# Side-chain swaps in an antibody Fv against a YfiR family protein

The target was a YfiR family protein from Sphaerotilaceae.

Target sequence: MSAWLRLILFSTLLWGGDRVWAQAVPEYTMKATYLYNFMVFAQWPAPEPGEPLNLCVLGSDPFGSALDGLQGKPVNGRRLQVQRLRGYAGVRRCHLLFIAEGEIPNLSLIHSALGEAPVLTVADTPAPGLGIVLAVEGKRLVFDVSLSRVKRSGVELSSKVLQLARSTQ

Starting Fv, with each chain numbered sequentially: VH: QVQLVQSGAEVKKPGASVKVSCKASGYASTQKYSHWVRQAPGQGLEWMGRIDTKSGTTKYAPRLQDRVTMTRDTSTSTVYMELSSLRSEDTAVYYCARGLTAPLVRYWGQGTTVTVSS VL: DVVMTQSPLSLPVTLGQPASISCKSSQSVEDSDGITYLHWFQQRPGQSPRRLIYKVSNRSSGVPDRFSGSGSGTDFTLKISRVEAEDVGVYYCMQTTEEPHTFGQGTRLEIK

Predicted complex (target, then binder):
């Protein structure tokens, strides 16, 4: 690579500040990044070393290619695996389950299908019984945490994530 | 293949205390909440309370809260239930049980018979 | 405290026939998160309890599919589609939505 091309790549990295990201980055690219960070700062009971961490989407996938960039990314010595679910089969294998808007009316069925599996549930449509709800506030992505729901799931969130939440229950 | 092993049978006099142990092994040791449930002869099941084995935080049934104490030893995956000021109506089989979260109960110990007789 | 009432308390059944056990709660046992923490346990003679069903309708691992649970609100049912000799014992419902957790009185299932 020429020195000129290296300077362009280096300059682009320096200009990618939080203010630029907030305006230039698509909403679901931002949300995908938050899902990744939730997984980095979560702990599941009975961890299996080397087993993939499953990030699942249930329902109509609003992320599209925004999640594909997360495939294989490292999470505390494990590898992230993206799973797009067509139905409730397999939800118990998820570590994080994003529940699309169209599935929110079915939360009671989803909870039944989850059984006692320790799964962190996330959505961007508010409803009772969700662990984390993402929301857009102005041009900023924020999130609310239900401490009671997360605790009842058996998943532990780091206090670092809880301190960044807009609200905690 | 018993994953929760309890201490042996006890015979006590009224006014004494009893301390029952429950050691978790295998997958049961990953179950964060330990419960105690007792069953008087020929009777049903009564929940006595639970302990979060990680934090040590307890919740006791109101009927028993003045007489029951639950503790844990994380190094041995063992929980203890102590019942003081024993009465004849405390004669029962005492079970430990474990679940992943507070509202779940999945694994049960073999039970410990406590007999309180004058 | 949430009172759990089972019926019948004694249930004689002919081998191969279905059995049904009712459990009614004094108040709804649906939690604010929309989840109903109603469970069923089997206690065979001389044994400790064994979980059959959790959260109304979820069968525990190793429990035969002839066992099923259903219900909502305050009314819950455990069904055995075809009773076998090994099903003899006492069956308990349990709610864990509220503390103290509470059990039904038990239903003794016997073979006629």

All structures and outcomes here were computed rather than measured, with each change in binding reflecting how a structure prediction model scored that variant's interface.

## Round 1: light-chain p.Asn58Glu

The light-chain swap p.Asn58Glu ranked far worse than the starting Fv, which remained the working design. Asn58, in CDR-L2, had only grazed the target's Arg92, Ser112 and Gly115. A glutamate might have been expected to pair with that arginine, but the variant had no reliably predicted binding pose. A negative charge may be unwelcome at this edge of the site.

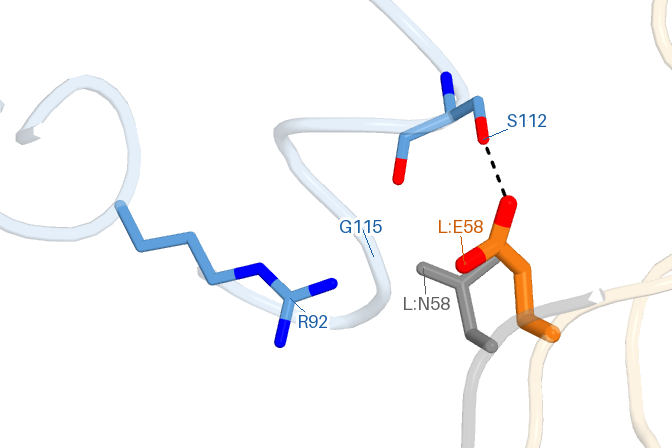
Light-chain p.Asn58Glu, with the old side chain in gray, the new one in orange, and target Arg92, Ser112 and Gly115 in blue. In every panel, a dashed line is a polar contact in that particular model; the discussion ignores those that don't recur across predictions.

## Round 2: heavy-chain p.Tyr33His

Heavy-chain p.Tyr33His was predicted to diminish binding sharply and was set aside. The CDR-H1 tyrosine had made only glancing contact with target Lys151, yet with the smaller histidine the Fv could not be placed with confidence. So slight a contact does not explain so large a loss.

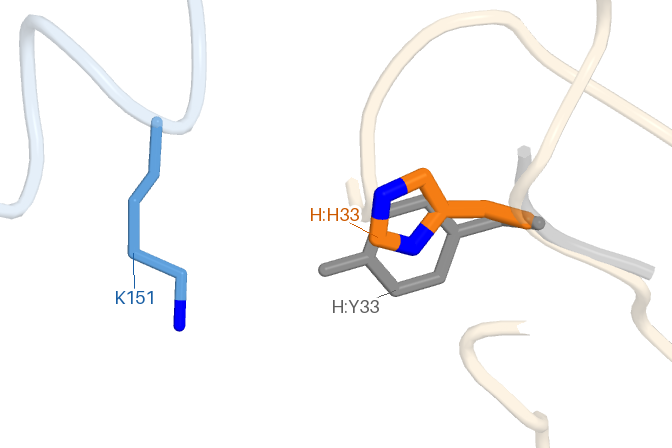
Heavy-chain p.Tyr33His beside target Lys151.

## Round 3: heavy-chain p.Gln31Glu

Also in CDR-H1, heavy-chain p.Gln31Glu was computed to be strongly unfavorable. Gln31 had no consistent partner on the target, and glutamate kept nearly the same shape while adding a negative charge. The predicted complex nevertheless became uncertain. Charge is the natural suspect, although no contact showed why, and the glutamine stayed.

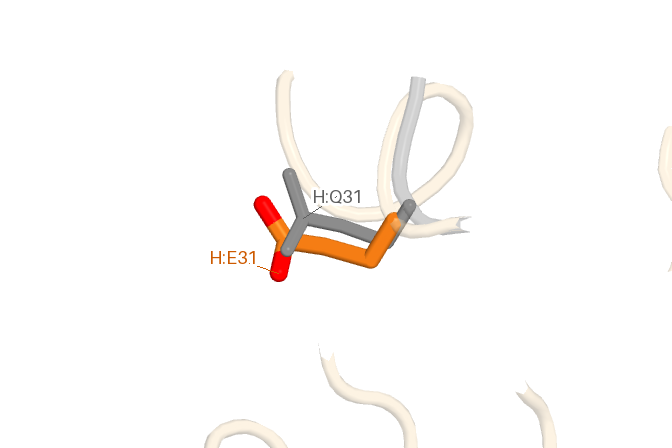
Heavy-chain p.Gln31Glu, with no target residue near enough to be drawn.

## Round 4: heavy-chain p.Tyr27Phe

By the score, heavy-chain p.Tyr27Phe was far inferior to the working design. Tyr27 of CDR-H1 had brushed target Ala46, and removing just its hydroxyl left the model unsure of the pose. The hydroxyl may help hold the loop in shape, but the target contacts offered no explanation. The swap was dropped.

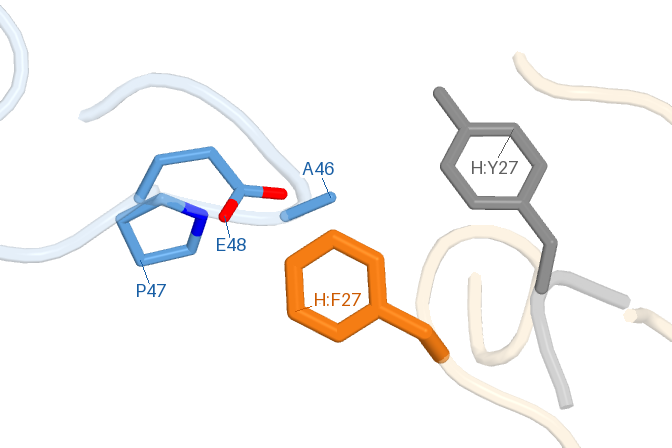
Heavy-chain p.Tyr27Phe laid onto the earlier design's pose, near target Ala46, Pro47 and Glu48.

## Round 5: light-chain p.Tyr54Asn

Light-chain p.Tyr54Asn ranked much worse and was not kept. Although it belongs to the framework, Tyr54 had rested against target Gly115 and Glu116. Glycine leaves the backbone exposed, offering a good surface for a flat aromatic ring. The short, polar asparagine probably could not cover that surface, and no dependable pose emerged.

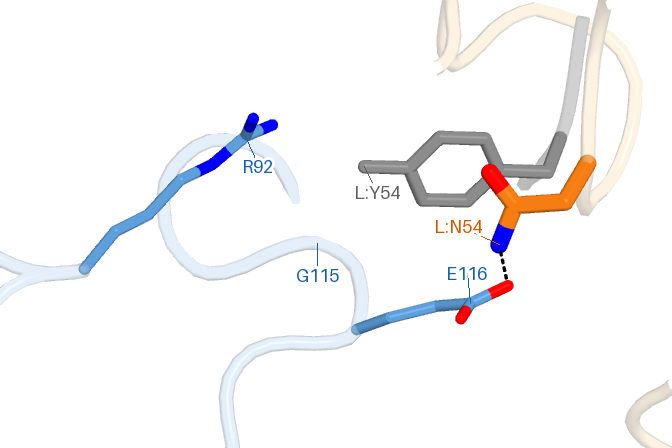
Light-chain p.Tyr54Asn with target Arg92, Gly115 and Glu116.

## Round 6: heavy-chain p.Arg106Ala

The heavy-chain swap p.Arg106Ala was predicted to diminish binding severely. Arg106, in CDR-H3, had both lain against target Glu116 and formed a salt bridge with it. Alanine has neither the reach nor the charge for those jobs, which likely explains why the variant lacked a well-defined docking position. The starting Fv was still the working design.

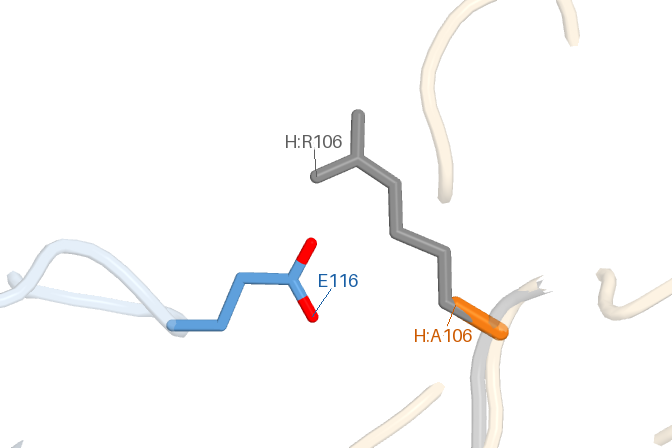
Heavy-chain p.Arg106Ala superimposed on the earlier design's pose, next to target Glu116.

## Round 7: heavy-chain p.Pro103Asp

Heavy-chain p.Pro103Asp was computed to be favorable and entered the working design. The CDR-H3 proline had scarcely reached target Arg152, whereas the aspartate settled against it. An acidic side chain plausibly suited this positively charged neighbor, which already formed a salt bridge with light-chain Asp31. The gain came even though heavy-chain Thr101 lost its hydrogen bond to the backbone of the same arginine.

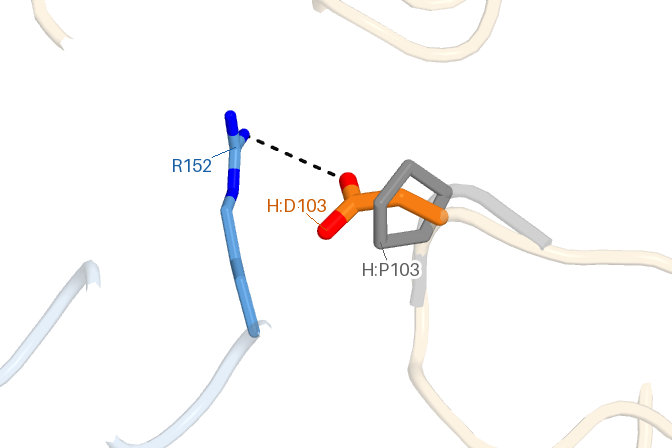
Heavy-chain p.Pro103Asp beside target Arg152.

## Round 8: heavy-chain p.Thr101Glu

Against the updated working design, heavy-chain p.Thr101Glu ranked far worse and was discarded. Thr101, also in CDR-H3, had nestled against target Arg152, and with glutamate there the model gave no trustworthy pose. Being near an arginine was evidently not enough to make an acid useful. The longer side chain may have lacked room, or its charge may have sat too near other acids.

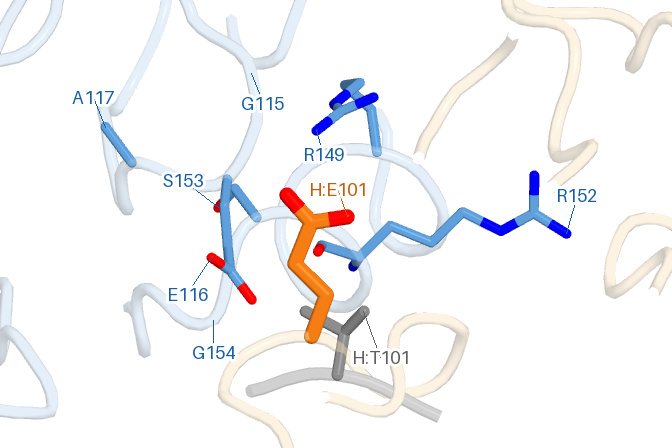
Heavy-chain p.Thr101Glu among target residues including Glu116, Arg149, Arg152 and Ser153.

## Round 9: light-chain p.Thr97Leu

Light-chain p.Thr97Leu was superior by the score and was carried forward. At this CDR-L3 position, threonine and leucine alike only skimmed target Arg152. Elsewhere, light-chain Lys55 stopped packing against target Gly115 and came near the like-charged target Arg149, so the contacts did not explain the gain. The larger, more hydrophobic leucine might have improved packing among the antibody's own loops.

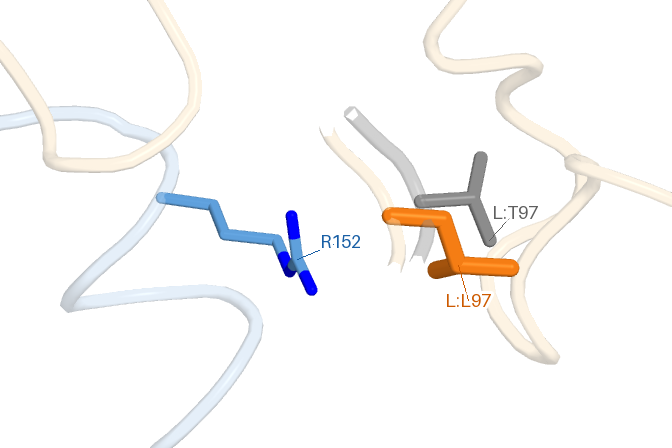
Light-chain p.Thr97Leu near target Arg152.

## Round 10: heavy-chain p.Thr101Ile

Heavy-chain p.Thr101Ile was computed to be highly unfavorable, so the threonine stayed. Isoleucine shares threonine's branched shape but is larger and has no hydroxyl. Where threonine had fitted against target Arg152, isoleucine left the complex unresolved. Because an uncharged replacement also fared badly, charge alone could not account for this position's sensitivity.

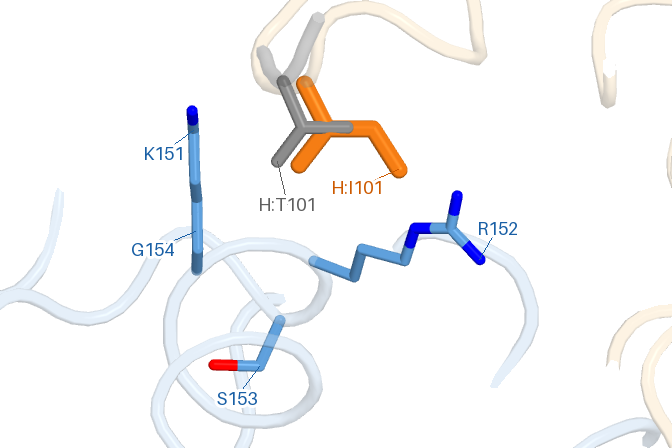
Heavy-chain p.Thr101Ile with target Lys151, Arg152, Ser153 and Gly154.

## Round 11: light-chain p.Tyr54Thr

The light-chain swap p.Tyr54Thr was predicted to diminish binding greatly and was rejected. Unlike the ring that had covered target Gly115 and Glu116, threonine made no lasting contact with the target. Heavy-chain Arg106 also lost its packing against that glutamate. A new hydrogen bond between light-chain Asn58 and target Ser112 was apparently too little compensation.

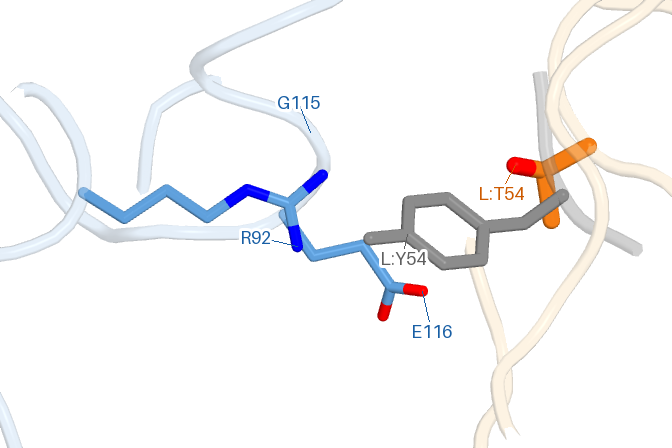
Light-chain p.Tyr54Thr alongside target Arg92, Gly115 and Glu116.

## Round 12: heavy-chain p.Lys32Arg

Heavy-chain p.Lys32Arg ranked better and joined the working design. The CDR-H1 lysine had formed a salt bridge with target Glu156, and arginine preserved it. Arginine's broad guanidinium group can meet a carboxylate with more hydrogen bond donors, so better geometry is a reasonable guess, although the type of contact was unchanged.

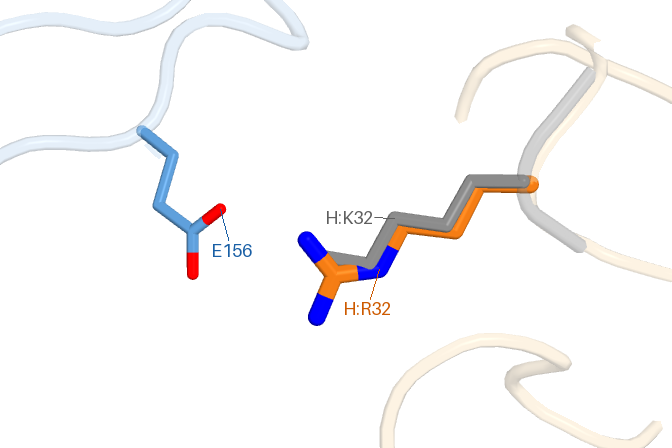
Heavy-chain p.Lys32Arg next to target Glu156.

## Round 13: light-chain p.Tyr54Asn

Tried again on the current working design, light-chain p.Tyr54Asn was far inferior by the score. The Fv shifted on the target, and asparagine kept only a faint contact with target Glu116 in place of tyrosine's packing. Heavy-chain Leu100 and Arg106 lost their packing against target Gly154 and Glu116, respectively. The tyrosine, which was retained, thus seemed to help seat the heavy chain as well.

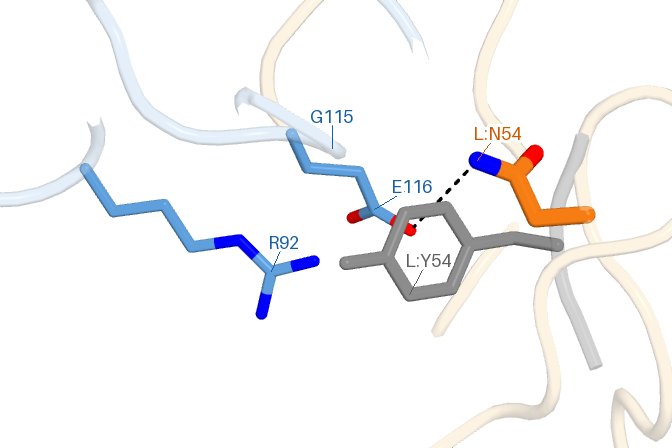
Light-chain p.Tyr54Asn shown with target Arg92, Gly115 and Glu116.

## Round 14: heavy-chain p.Thr101Asp

Heavy-chain p.Thr101Asp ranked much worse, leaving the working design unchanged. Aspartate is close to threonine in size, yet putting it at this contact with target Arg152 also produced no convincing pose. Taken with glutamate and isoleucine, it suggested that the position needs a side chain that is at once small, polar and uncharged.

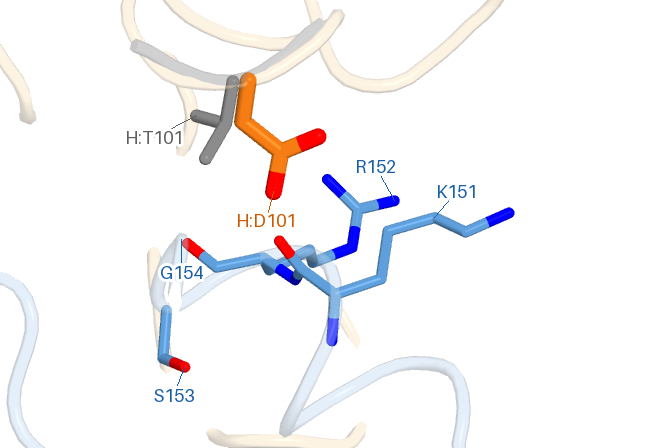
Heavy-chain p.Thr101Asp overlaid on the earlier design's pose, with target Lys151, Arg152, Ser153 and Gly154.

## Round 15: light-chain p.Asp33Asn

Light-chain p.Asp33Asn was computed to be very unfavorable and went no further. Asp33 in CDR-L1 had formed a salt bridge with target Arg149. Asparagine offered almost the same shape without the charge, and the model could no longer dock the Fv confidently. The charge pairing was therefore probably what mattered.

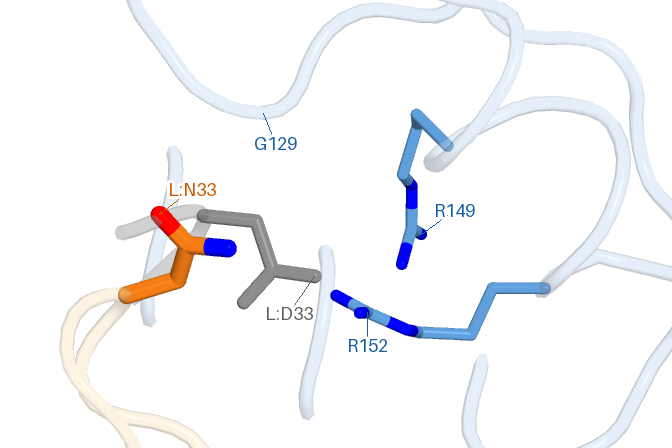
Light-chain p.Asp33Asn near target Gly129, Arg149 and Arg152.

## Round 16: heavy-chain p.Asp103Gln

Heavy-chain p.Asp103Gln ranked about level with the working design, which kept its aspartate. By this stage Asp103 formed a salt bridge with target Arg152, while glutamine simply leaned against that residue. The tie suggested that the gain in round 7 owed less to charge than to closer contact with the arginine, or to relief from proline's backbone constraint.

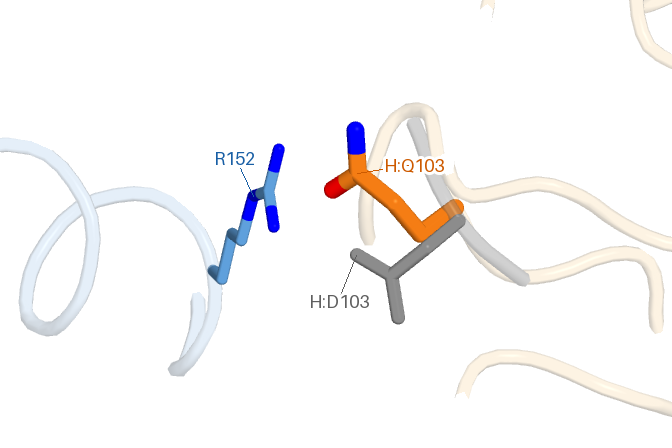
Heavy-chain p.Asp103Gln beside target Arg152.

## Round 17: light-chain p.Asn58Ile

Light-chain p.Asn58Ile was predicted to boost binding and was adopted. Asparagine had made only marginal contact with target Arg92, Ser112 and Gly115, but isoleucine packed against the serine, which lies in a helix. Light-chain Tyr37 also gained a hydrogen bond to target Arg149. Set beside the glutamate of round 1, this suggested that the spot suits nonpolar packing better than a negative charge.

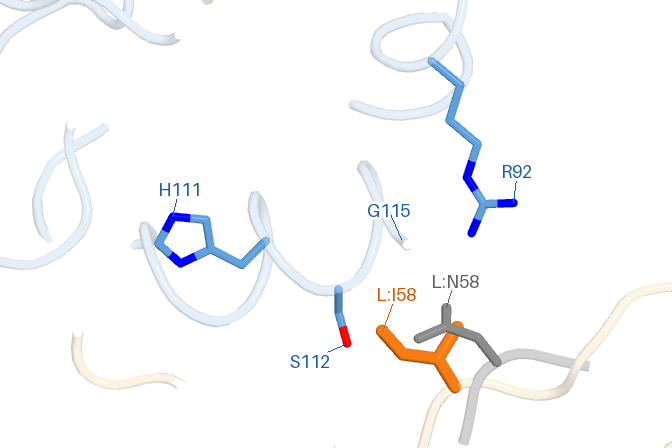
Light-chain p.Asn58Ile with target Arg92, His111, Ser112 and Gly115.

## The top-ranked design

The best design of the series combined heavy-chain p.Lys32Arg/p.Pro103Asp with light-chain p.Asn58Ile/p.Thr97Leu. It ranked far better than the starting Fv, and its interface was predicted with confidence.

Final sequence: VH: QVQLVQSGAEVKKPGASVKVSCKASGYASTQRYSHWVRQAPGQGLEWMGRIDTKSGTTKYAPRLQDRVTMTRDTSTSTVYMELSSLRSEDTAVYYCARGLTADLVRYWGQGTTVTVSS VL: DVVMTQSPLSLPVTLGQPASISCKSSQSVEDSDGITYLHWFQQRPGQSPRRLIYKVSIRSSGVPDRFSGSGSGTDFTLKISRVEAEDVGVYYCMQTLEEPHTFGQGTRLEIK

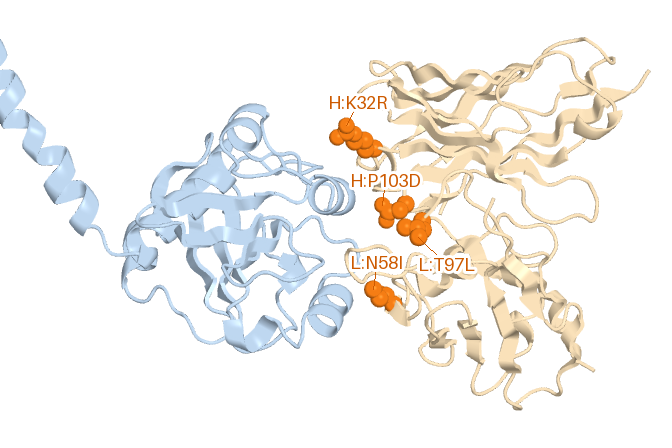
The whole final complex, with the target in pale blue, the Fv in pale orange and the side chains that differ from the start as orange spheres.

## What this target wants from a binder

The predictions favored matching the target's exposed charges. Target Glu116 paired with heavy-chain Arg106 and light-chain Arg51, and target Glu156 with heavy-chain Lys54 and Arg32, where arginine outranked lysine. On the basic side, target Arg149 paired with light-chain Asp33, and target Arg152 with light-chain Asp31 and heavy-chain Asp103, though glutamine served about as well at that last position.

They also favored close packing: an aromatic ring at light-chain 54 over target Gly115 and Glu116, a small, neutral threonine at heavy-chain 101 against target Arg152, and hydrophobic side chains at light-chain 58 and 97. Heavy-chain Thr30 and Leu100 and light-chain Ile35, Tyr37 and Lys55 completed the modelled interface but were never varied.

The predictions argued against shrinking light-chain Tyr54, replacing heavy-chain Arg106 or light-chain Asp33 with neutral residues, and putting an acid or extra bulk at heavy-chain 101. Glutamate at heavy-chain 31 or light-chain 58 also fared badly. Even conservative swaps at heavy-chain Tyr27 and Tyr33 carried large predicted costs, so the predictions favored keeping both tyrosines despite their slight contact with the target.